A phenylalanine on a helix of the target, a RelE/ParE family toxin from a type II toxin-antitoxin system of a Chloroflexia bacterium, marks this site. It forms a hydrophobic patch with residues from a strand and another helix, bordered by arginines and glutamates. The binder is a nanobody.

Target sequence: MMSNIEFRVSPRAEQDLAAIRNYTRKTWGTGQEDAYALVIRNAFGRIQAFPEIGRRVSEQRPTVHELVLEYPTIVYQYAANTVTILRIVNPRRRRKH

Starting nanobody: QVQLQESGGGLVQAGGSLRLSCTTSGLDLNRYTLSWFRQAPGEEREFVGAINWLLGTTDYADSVKGRFTISRDNAKNTFYLQMNSLKTEDTAVYYCAALGFLGGYRVENVKYWGQGTQVTVSS

Computed backbone of the complex, before any changes:
């Protein structure tokens, strides 16, 4: 087995993560922040193991998927043996356009 | 150039504590899981514990859970292994290592190794 799926987190997704973690810590404390980090880690692991696990977002962007969890939704791109996390959307926050 | 450098090893009595440090350079740490492995004489290297740098999540081998803790200092690109309640079977050369972002905790998955620091636990 020579292929490994490369896994990357975009700068925008890093910012999303930082914001969600800060909000979670302020609202529910460090215990909940730590638990949330584990949920995200496990979701990333599922995506790396099964890159097409998420639903496709649209026909216009066929490599972009989203994995909808109770908390959070993860938007990612899978192409050329690479997963790139594009966004991490906290479902408890209102969507912004 | 990627470098991982361990420090803090030494001789300690059973039941004692010791803190190891690993300073890194040349890595975008948010792309890696940083880890500790150890090797006793005549044994293969074994996983001790790890921290995913971006997420801050940690994981530990069963043999050290509750006794060893990994922490980090982002400003110094350094992570630590705090070893408490040391036992003679913890005697080994300890290596810091860089794994892929979500790589498994096996020797064959290590991308970069440190040079190692000796920990000796006397009875």
């Amino acid at each position: 087995m020579m292929s490994n799926i490369e896994f990357r987190v975009s700068p925008r997704a890093e910012q999303d993560l930082a914001a969600i973690r800060n909000y979670t810590r302020k609202t529910w404390g460090t215990g909940q922040e730590d638990a949330y980090a584990l949920v995200i880690r496990n979701a990333f692991g599922r995506i790396q193991a099964f890159p097409e696990i998420g639903r496709r977002v649209s026909e216009q962007r066929p490599t972009v998927h989203e994995l909808v969890l109770e908390y959070p939704t993860i938007v990612y791109q899978y192409a050329a043996n690479t997963v790139t996390i594009l966004r991490i959307v906290n479902p408890r926050r209102r969507r912004k356009h | 150039q990627v470098q991982l450098q361990e420090s803090g090893g030494g001789l300690v009595q059973a039941g004692g504590s010791l803190r190891l440090s690993c300073t890194t350079s040349g890595l975008d740490l948010n792309r890696y899981t940083l880890s500790w492995f150890r090797q006793a004489p005549g044994e293969e290297r074994e996983f001790v514990g790890a921290i995913n740098w971006l997420l801050g999540t940690t994981d530990y081998a069963d043999s050290v859970k509750g006794r060893f803790t990994i922490s980090r200092d982002n400003a110094k690109n350094t992570f630590y292994l705090q070893m408490n309640s040391l036992k003679t079977e913890d005697t080994a050369v300890y290596y810091c290592a860089a794994l892929g972002f979500l790589g498994g905790y096996r020797v064959e998955n290590v991308k970069y190794w440190g040079q190692g620091t000796q920990v000796t636990v006397s009875s």

The structures and all effects on binding come from a prediction model, so take them as presumably sensible guesses and not as measurements. Numbering runs sequentially along each chain, without an antibody scheme.

That phenylalanine is F44. At the start, the nanobody reaches it with L55 from CDR2 and with F101 and L102 from CDR3, while CDR1 lies by the target's R8 and E14. Each round edits the best nanobody so far, which I call the baseline.

Round 1 makes T58->E in CDR2, where the threonine only grazes the target's R41. The design ranks higher and becomes the baseline. The glutamate is just as marginal a neighbor of R41, so the contacts don't explain the gain, though a negative charge near an arginine may help at a distance.

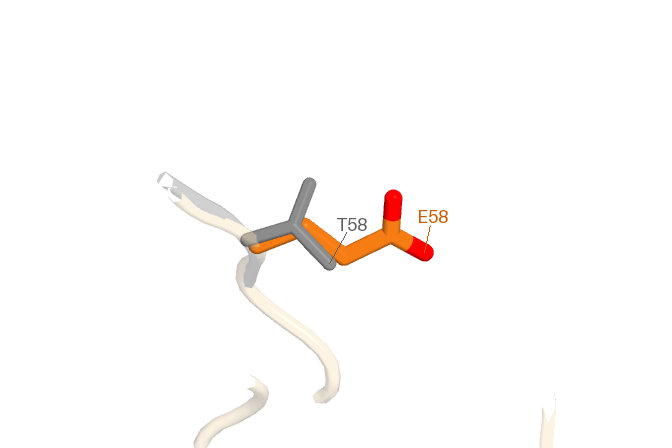
The T58->E edit, with the old side chain gray and the new one orange; target residues, blue in these close-ups, are too distant to be drawn here. The close-ups each come from a single predicted structure, whose polar contacts are dashed; only those that persist from model to model count as bonds in the text.

Round 2 stays in CDR2 with G56->L/T57->W. The glycine hardly reaches the target's R21, and the threonine rests on its A37, L38 and R41. Computed binding goes up, and both edits are carried forward. L56 now lies against the target's R21, E33 and A37, and W57 against R41. Plausibly the leucine fills space that glycine left empty while the indole covers the arginine, but this round can't divide the credit.

The pose also shifts. The binder's R31 leaves the like charge of the target's R8, hydrogen bonds to the V9 backbone and meets P11, while the binder's D28 comes close to the similarly charged target E14. In CDR2, L54 loses the target's V9, and L55 loses its backbone hydrogen bond to R21.

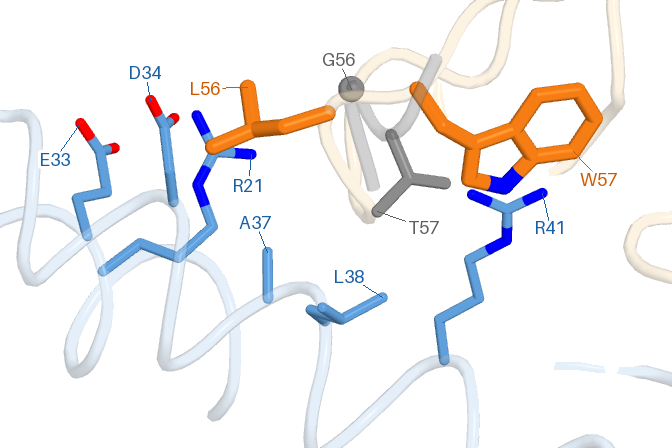
G56->L/T57->W beside the target's R21, E33, A37, L38 and R41.

Round 3 tries L54->F. This CDR2 leucine sits against the target's E14 and L17, and its backbone hydrogen bonds to R21. The variant ranks far lower, and the model can no longer place the nanobody with confidence. Phenylalanine is hydrophobic too, so I suspect that its rigid ring is too bulky for this spot on the helix.

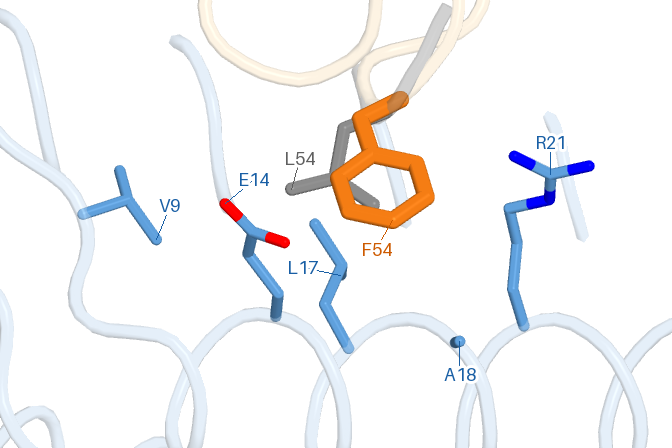
L54->F among the target's V9, E14, L17, A18 and R21.

In round 4, L54->M replaces the same leucine on the target's E14 and L17 with a flexible, unbranched chain. Computed binding goes down. Methionine keeps L17 and the backbone bond to R21 but trades E14 for A18. It can apparently adapt where a ring cannot, without matching the fit of leucine's forked tip.

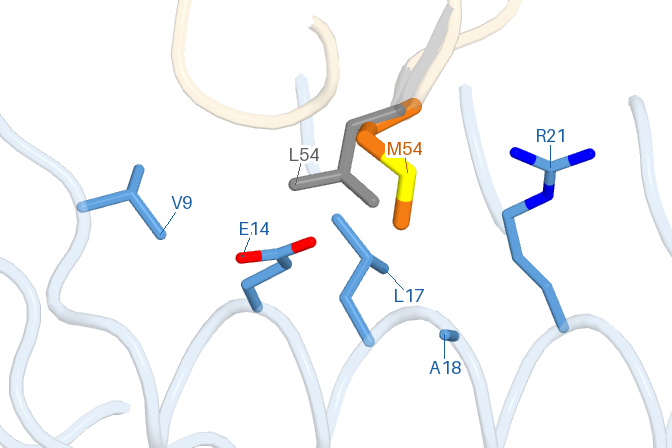
L54->M with the target's V9, E14, L17, A18 and R21.

Round 5 edits that leucine together with one in CDR3, as L54->Y/L102->Q. L102 contacts the target's F7, F44 and Q48, with a backbone hydrogen bond to Q48. The pair ranks far lower and yields no reliable pose. Either another ring at 54 or a polar amide against the target's phenylalanines could be responsible.

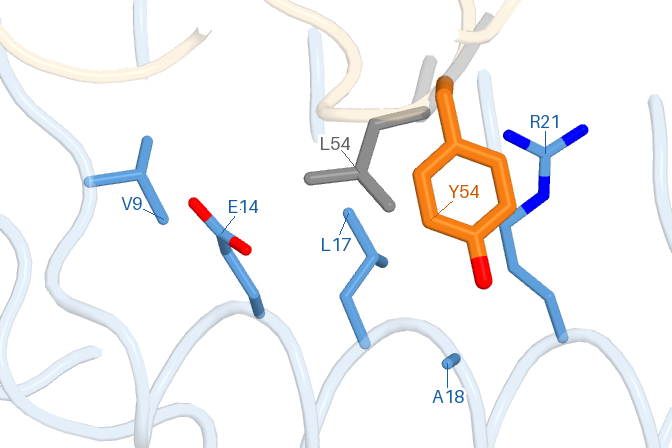
L54->Y near the target's V9, E14, L17, A18 and R21.

Round 6 turns to the polar rim with N30->H/K111->T. In CDR1, N30 touches and hydrogen bonds to the target's E14, and in CDR3, K111 forms a salt bridge with the target's E6. Computed binding drops steeply, leaving the pose uncertain. Threonine cannot keep the salt bridge and histidine may fit poorly, but the two effects are confounded.

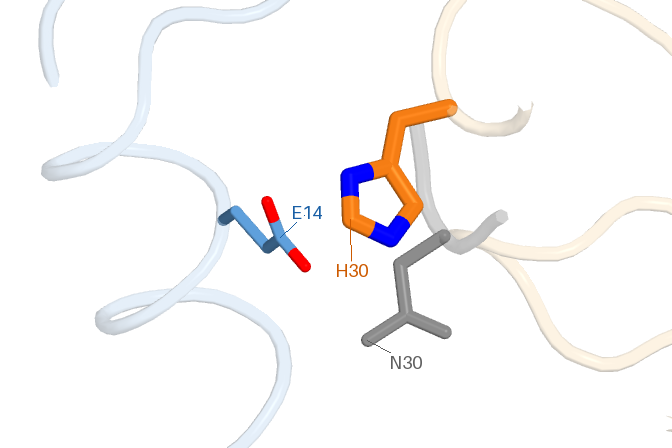
N30->H next to the target's E14.

Round 7 changes only that asparagine beside the target's E14, with N30->I. It ranks far lower, with no trustworthy placement. Isoleucine gives up the hydrogen bond, but the trouble could as well be a greasy, beta-branched side chain that sits badly by a carboxylate or disturbs the loop.

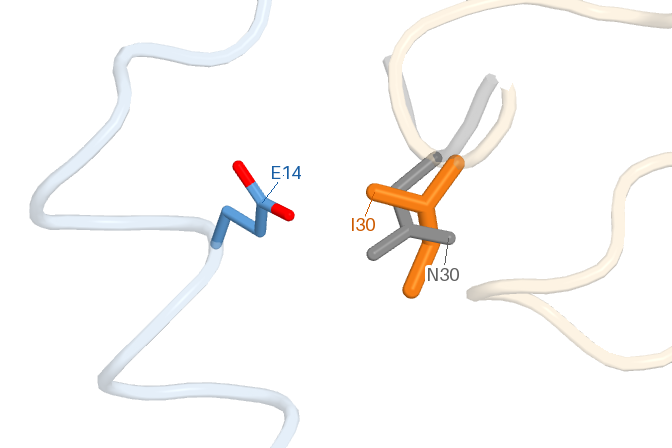
N30->I next to the target's E14.

Round 8, N30->I/L102->G, repeats that edit and removes the side chain lying on the target's F7, F44 and Q48. Again computed binding falls a long way and the pose is unresolved. N30->I did as much alone, so we learn little about the glycine.

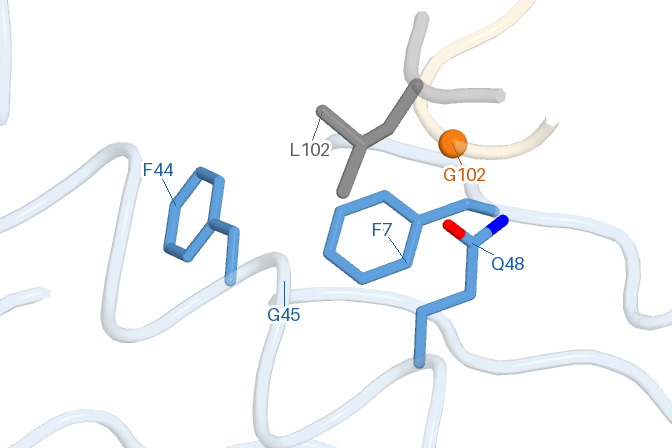
L102->G, overlaid on the baseline pose, with the target's F7, F44, G45 and Q48.

Round 9 is F101->L in CDR3, where the ring spans F7 and V9 on the target's strand and F44 on its helix. The design ranks far below the baseline and has no convincing docking. Since leucine preserves the hydrophobic character, the reach and flat face of the aromatic ring are probably what matter.

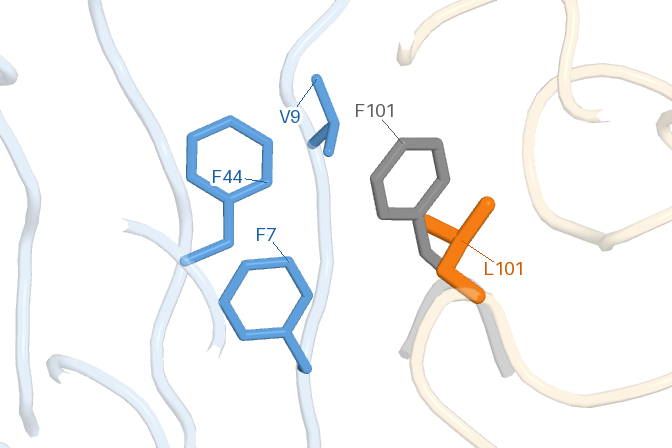
F101->L with the target's F7, V9 and F44.

Round 10 makes R31->K in CDR1. The arginine hydrogen bonds to the backbone of the target's V9 and leans on P11 and E14. Computed binding goes down. Lysine only brushes those residues, which suggests that it gives up the arginine's contacts with nothing in return, and that positive charge alone is no substitute.

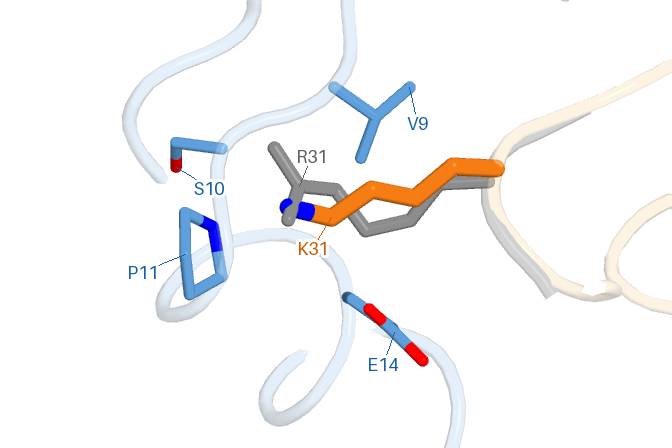
R31->K beside the target's V9, S10, P11 and E14.

Round 11 returns to CDR2 with L55->N/L56->I. L55 nestles against the target's I40, R41 and F44, and L56 against R21, E33 and A37. This ranks far lower, and the model cannot settle on a complex. Asparagine would put a polar group on the hydrophobic patch, and isoleucine branches closer to the backbone; either might spoil the fit.

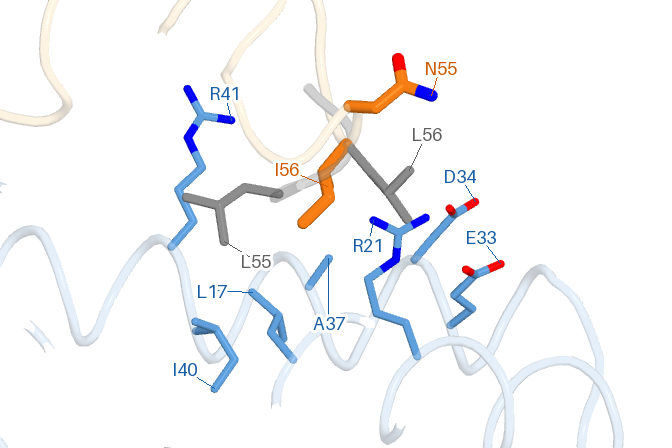
L55->N/L56->I, overlaid on the baseline pose, with the target's L17, R21, E33, A37, I40 and R41.

In round 12, L54->Y/W57->D alters the leucine on the target's E14 and L17 and the tryptophan on its R41. Computed binding goes down sharply, with no dependable pose. Aspartate could in principle pair with R41, but any such benefit seems outweighed by the ring at 54, the missing indole or both.

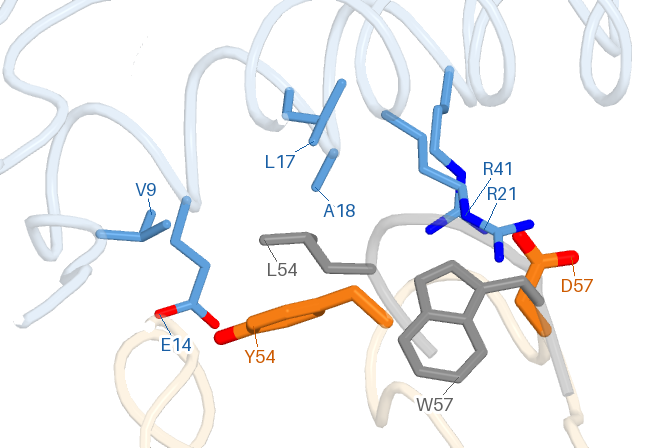
L54->Y/W57->D, overlaid on the baseline pose, with the target's E14, L17, A18, R21 and R41.

Round 13 combines L56->I/L102->F. The first leucine meets the target's R21, E33 and A37, the second its F7, F44 and Q48. The variant ranks far lower and cannot be confidently positioned. Both designs carrying I56 have fared badly, but each had a second edit, and here a ring at 102 might crowd the target's phenylalanines.

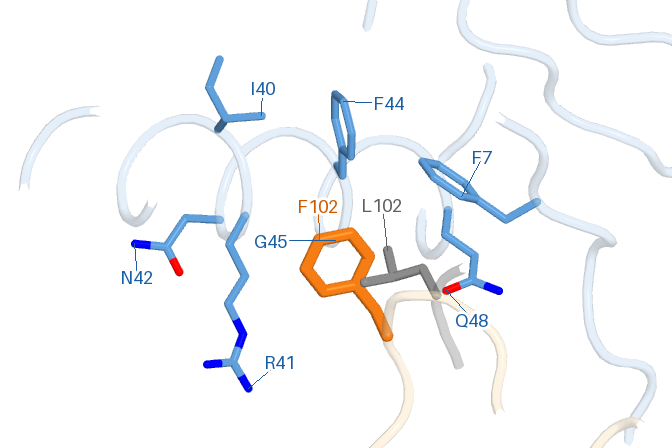
L102->F among the target's F7, I40, R41, F44, G45 and Q48.

Round 14 makes R31->A/L102->M, replacing the arginine on the target's V9, P11 and E14 and the leucine on its F7, F44 and Q48. Computed binding goes up, and this is the new baseline. A31 merely skims E14. M102 keeps F7, F44 and the backbone hydrogen bond to Q48, though it no longer presses against that glutamine. Elsewhere, the binder's L55 gains the target's L17, and its D59 forms a salt bridge with the target's R41.

The binder's N30 also lets go of the target's E14, so that hydrogen bond is dispensable here, as are the old arginine's contacts. My reading is that a looser CDR1 and a flexible side chain at 102 let CDR2 seat better, but neither edit has been isolated.

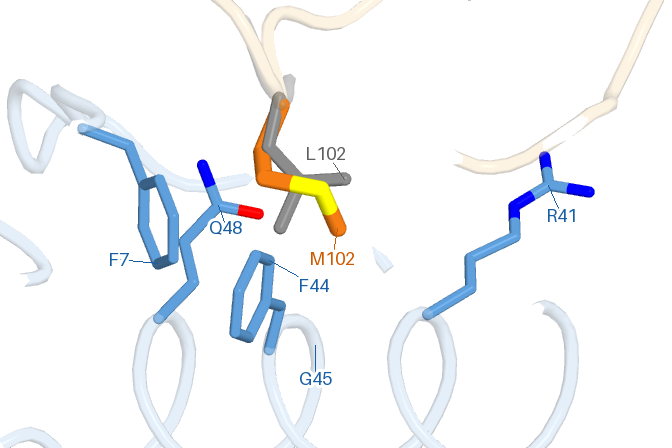
L102->M with the target's F7, R41, F44, G45 and Q48.

Round 15 tries L54->F/L55->S. L54 still lies on the target's E14 and L17, and L55 now covers L17, I40, R41 and F44. The result ranks far lower, without a credible pose. The ring at 54 was enough to do this on the earlier baseline, so any added cost of serine is hidden.

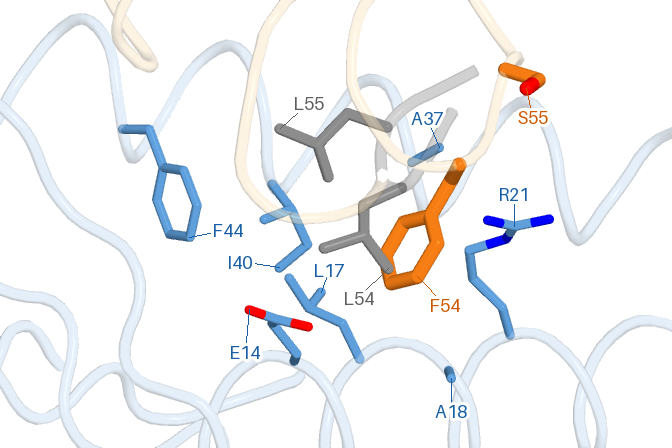
L54->F/L55->S, overlaid on the baseline pose, with the target's E14, L17, R21, I40 and F44.

Round 16 restores two starting residues with L56->G/M102->L, replacing the leucine on the target's R21, E33 and A37 and the methionine on its F7 and F44. Computed binding falls heavily. L102 recovers its former contacts, but G56 makes no lasting ones. The binder's W53 also loses its packing and backbone hydrogen bond with the target's R21, and L55 comes off the target's R41. These losses cluster in CDR2, which points toward the glycine.

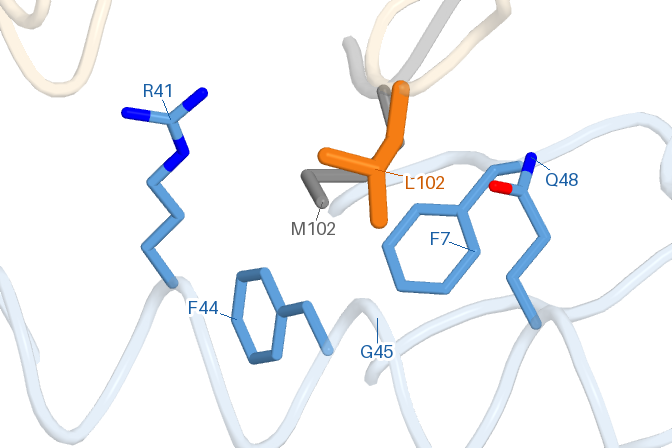
M102->L with the target's F7, R41, F44, G45 and Q48.

Round 17, L55->G/F101->A, shortens side chains that converge on the target's F44, one also touching L17, I40 and R41, the other F7 and V9. It ranks far lower, and the placement becomes unreliable. Presumably too much of the hydrophobic center is gone, though I can't apportion the loss.

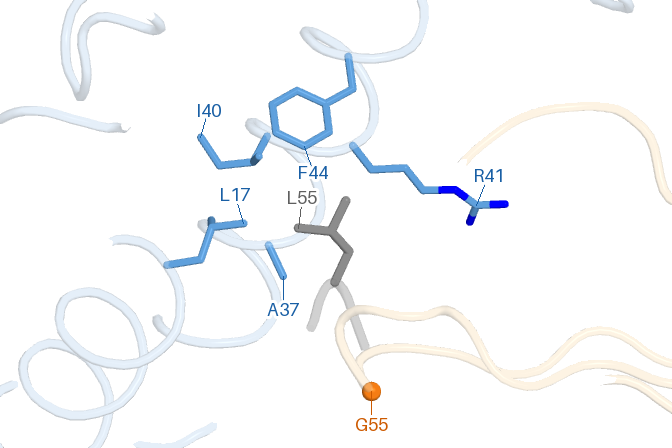
L55->G, overlaid on the baseline pose, with the target's L17, A37, I40, R41 and F44.

Round 18 makes N109->D at a CDR3 position with no consistent contact with the target. The ranking is essentially unchanged, and the baseline keeps its asparagine. Aspartate finds no steady partner either. The contact of L55 with the target's L17 and the salt bridge from D59 to the target's R41 both disappear, which cautions against crediting them with the gain in round 14.

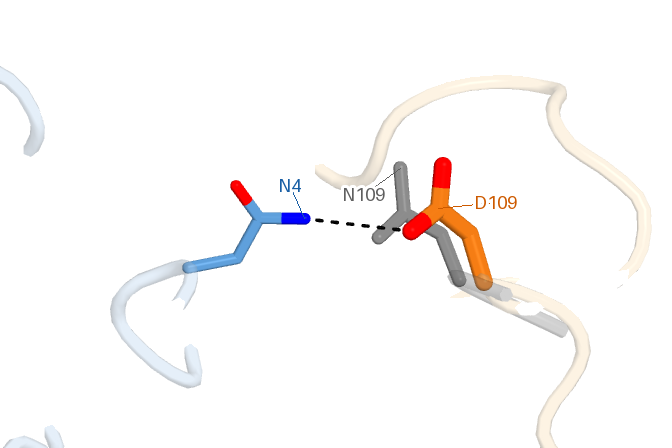
N109->D near the target's N4.

Round 19 takes L56->G alone, removing the side chain on the target's R21, E33 and A37. Computed binding goes far down, and no confident complex emerges. The glycine is thus sufficient for a large loss even with M102 present, supporting the idea that this leucine braces CDR2 against the target's helices.

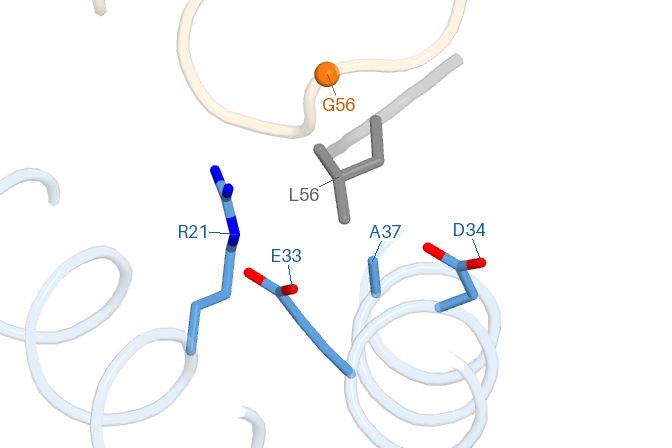
L56->G, overlaid on the baseline pose, with the target's R21, E33, D34 and A37.

The best design overall is the one from round 14, carrying R31->A/G56->L/T57->W/T58->E/L102->M. It ranks far higher than the start, and its predicted interface is confident.

Final nanobody: QVQLQESGGGLVQAGGSLRLSCTTSGLDLNAYTLSWFRQAPGEEREFVGAINWLLLWEDYADSVKGRFTISRDNAKNTFYLQMNSLKTEDTAVYYCAALGFMGGYRVENVKYWGQGTQVTVSS

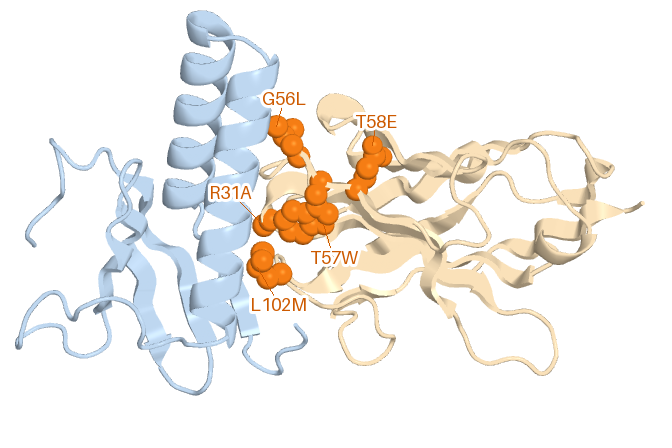
The whole final complex, with the target pale blue, the binder pale orange and the side chains that differ from the start as orange spheres.

What the predictions favor against this target is a closely fitted hydrophobic surface built from CDR2 and CDR3. In CDR2, that means leucine at 54 on the target's E14 and L17, leucine at 55 reaching I40 and F44, and leucine at 56 between R21, E33 and A37. In CDR3, it means phenylalanine at 101 across the target's F7, V9 and F44, with methionine or leucine beside it at 102. The evidence is firmest for 54, 56 and 101, which were each edited alone.

Around that center, the favored design offers the target's R21 backbone hydrogen bonds from W53 and L54, meets the target's R41 with W57 and acidic residues at 58 and 59, and pairs K111 with the target's E6. Position 31 can be small, at least alongside M102. The predictions argue against a ring or methionine at 54, glycine at 56, leucine at 101, isoleucine at 30 and lysine at 31. Polar or tiny residues at 55 and 102 also look unpromising, although they were tried only in combination. Even swaps between hydrophobic residues can cost much of the computed binding here, so side chains should be matched by shape as well as chemistry.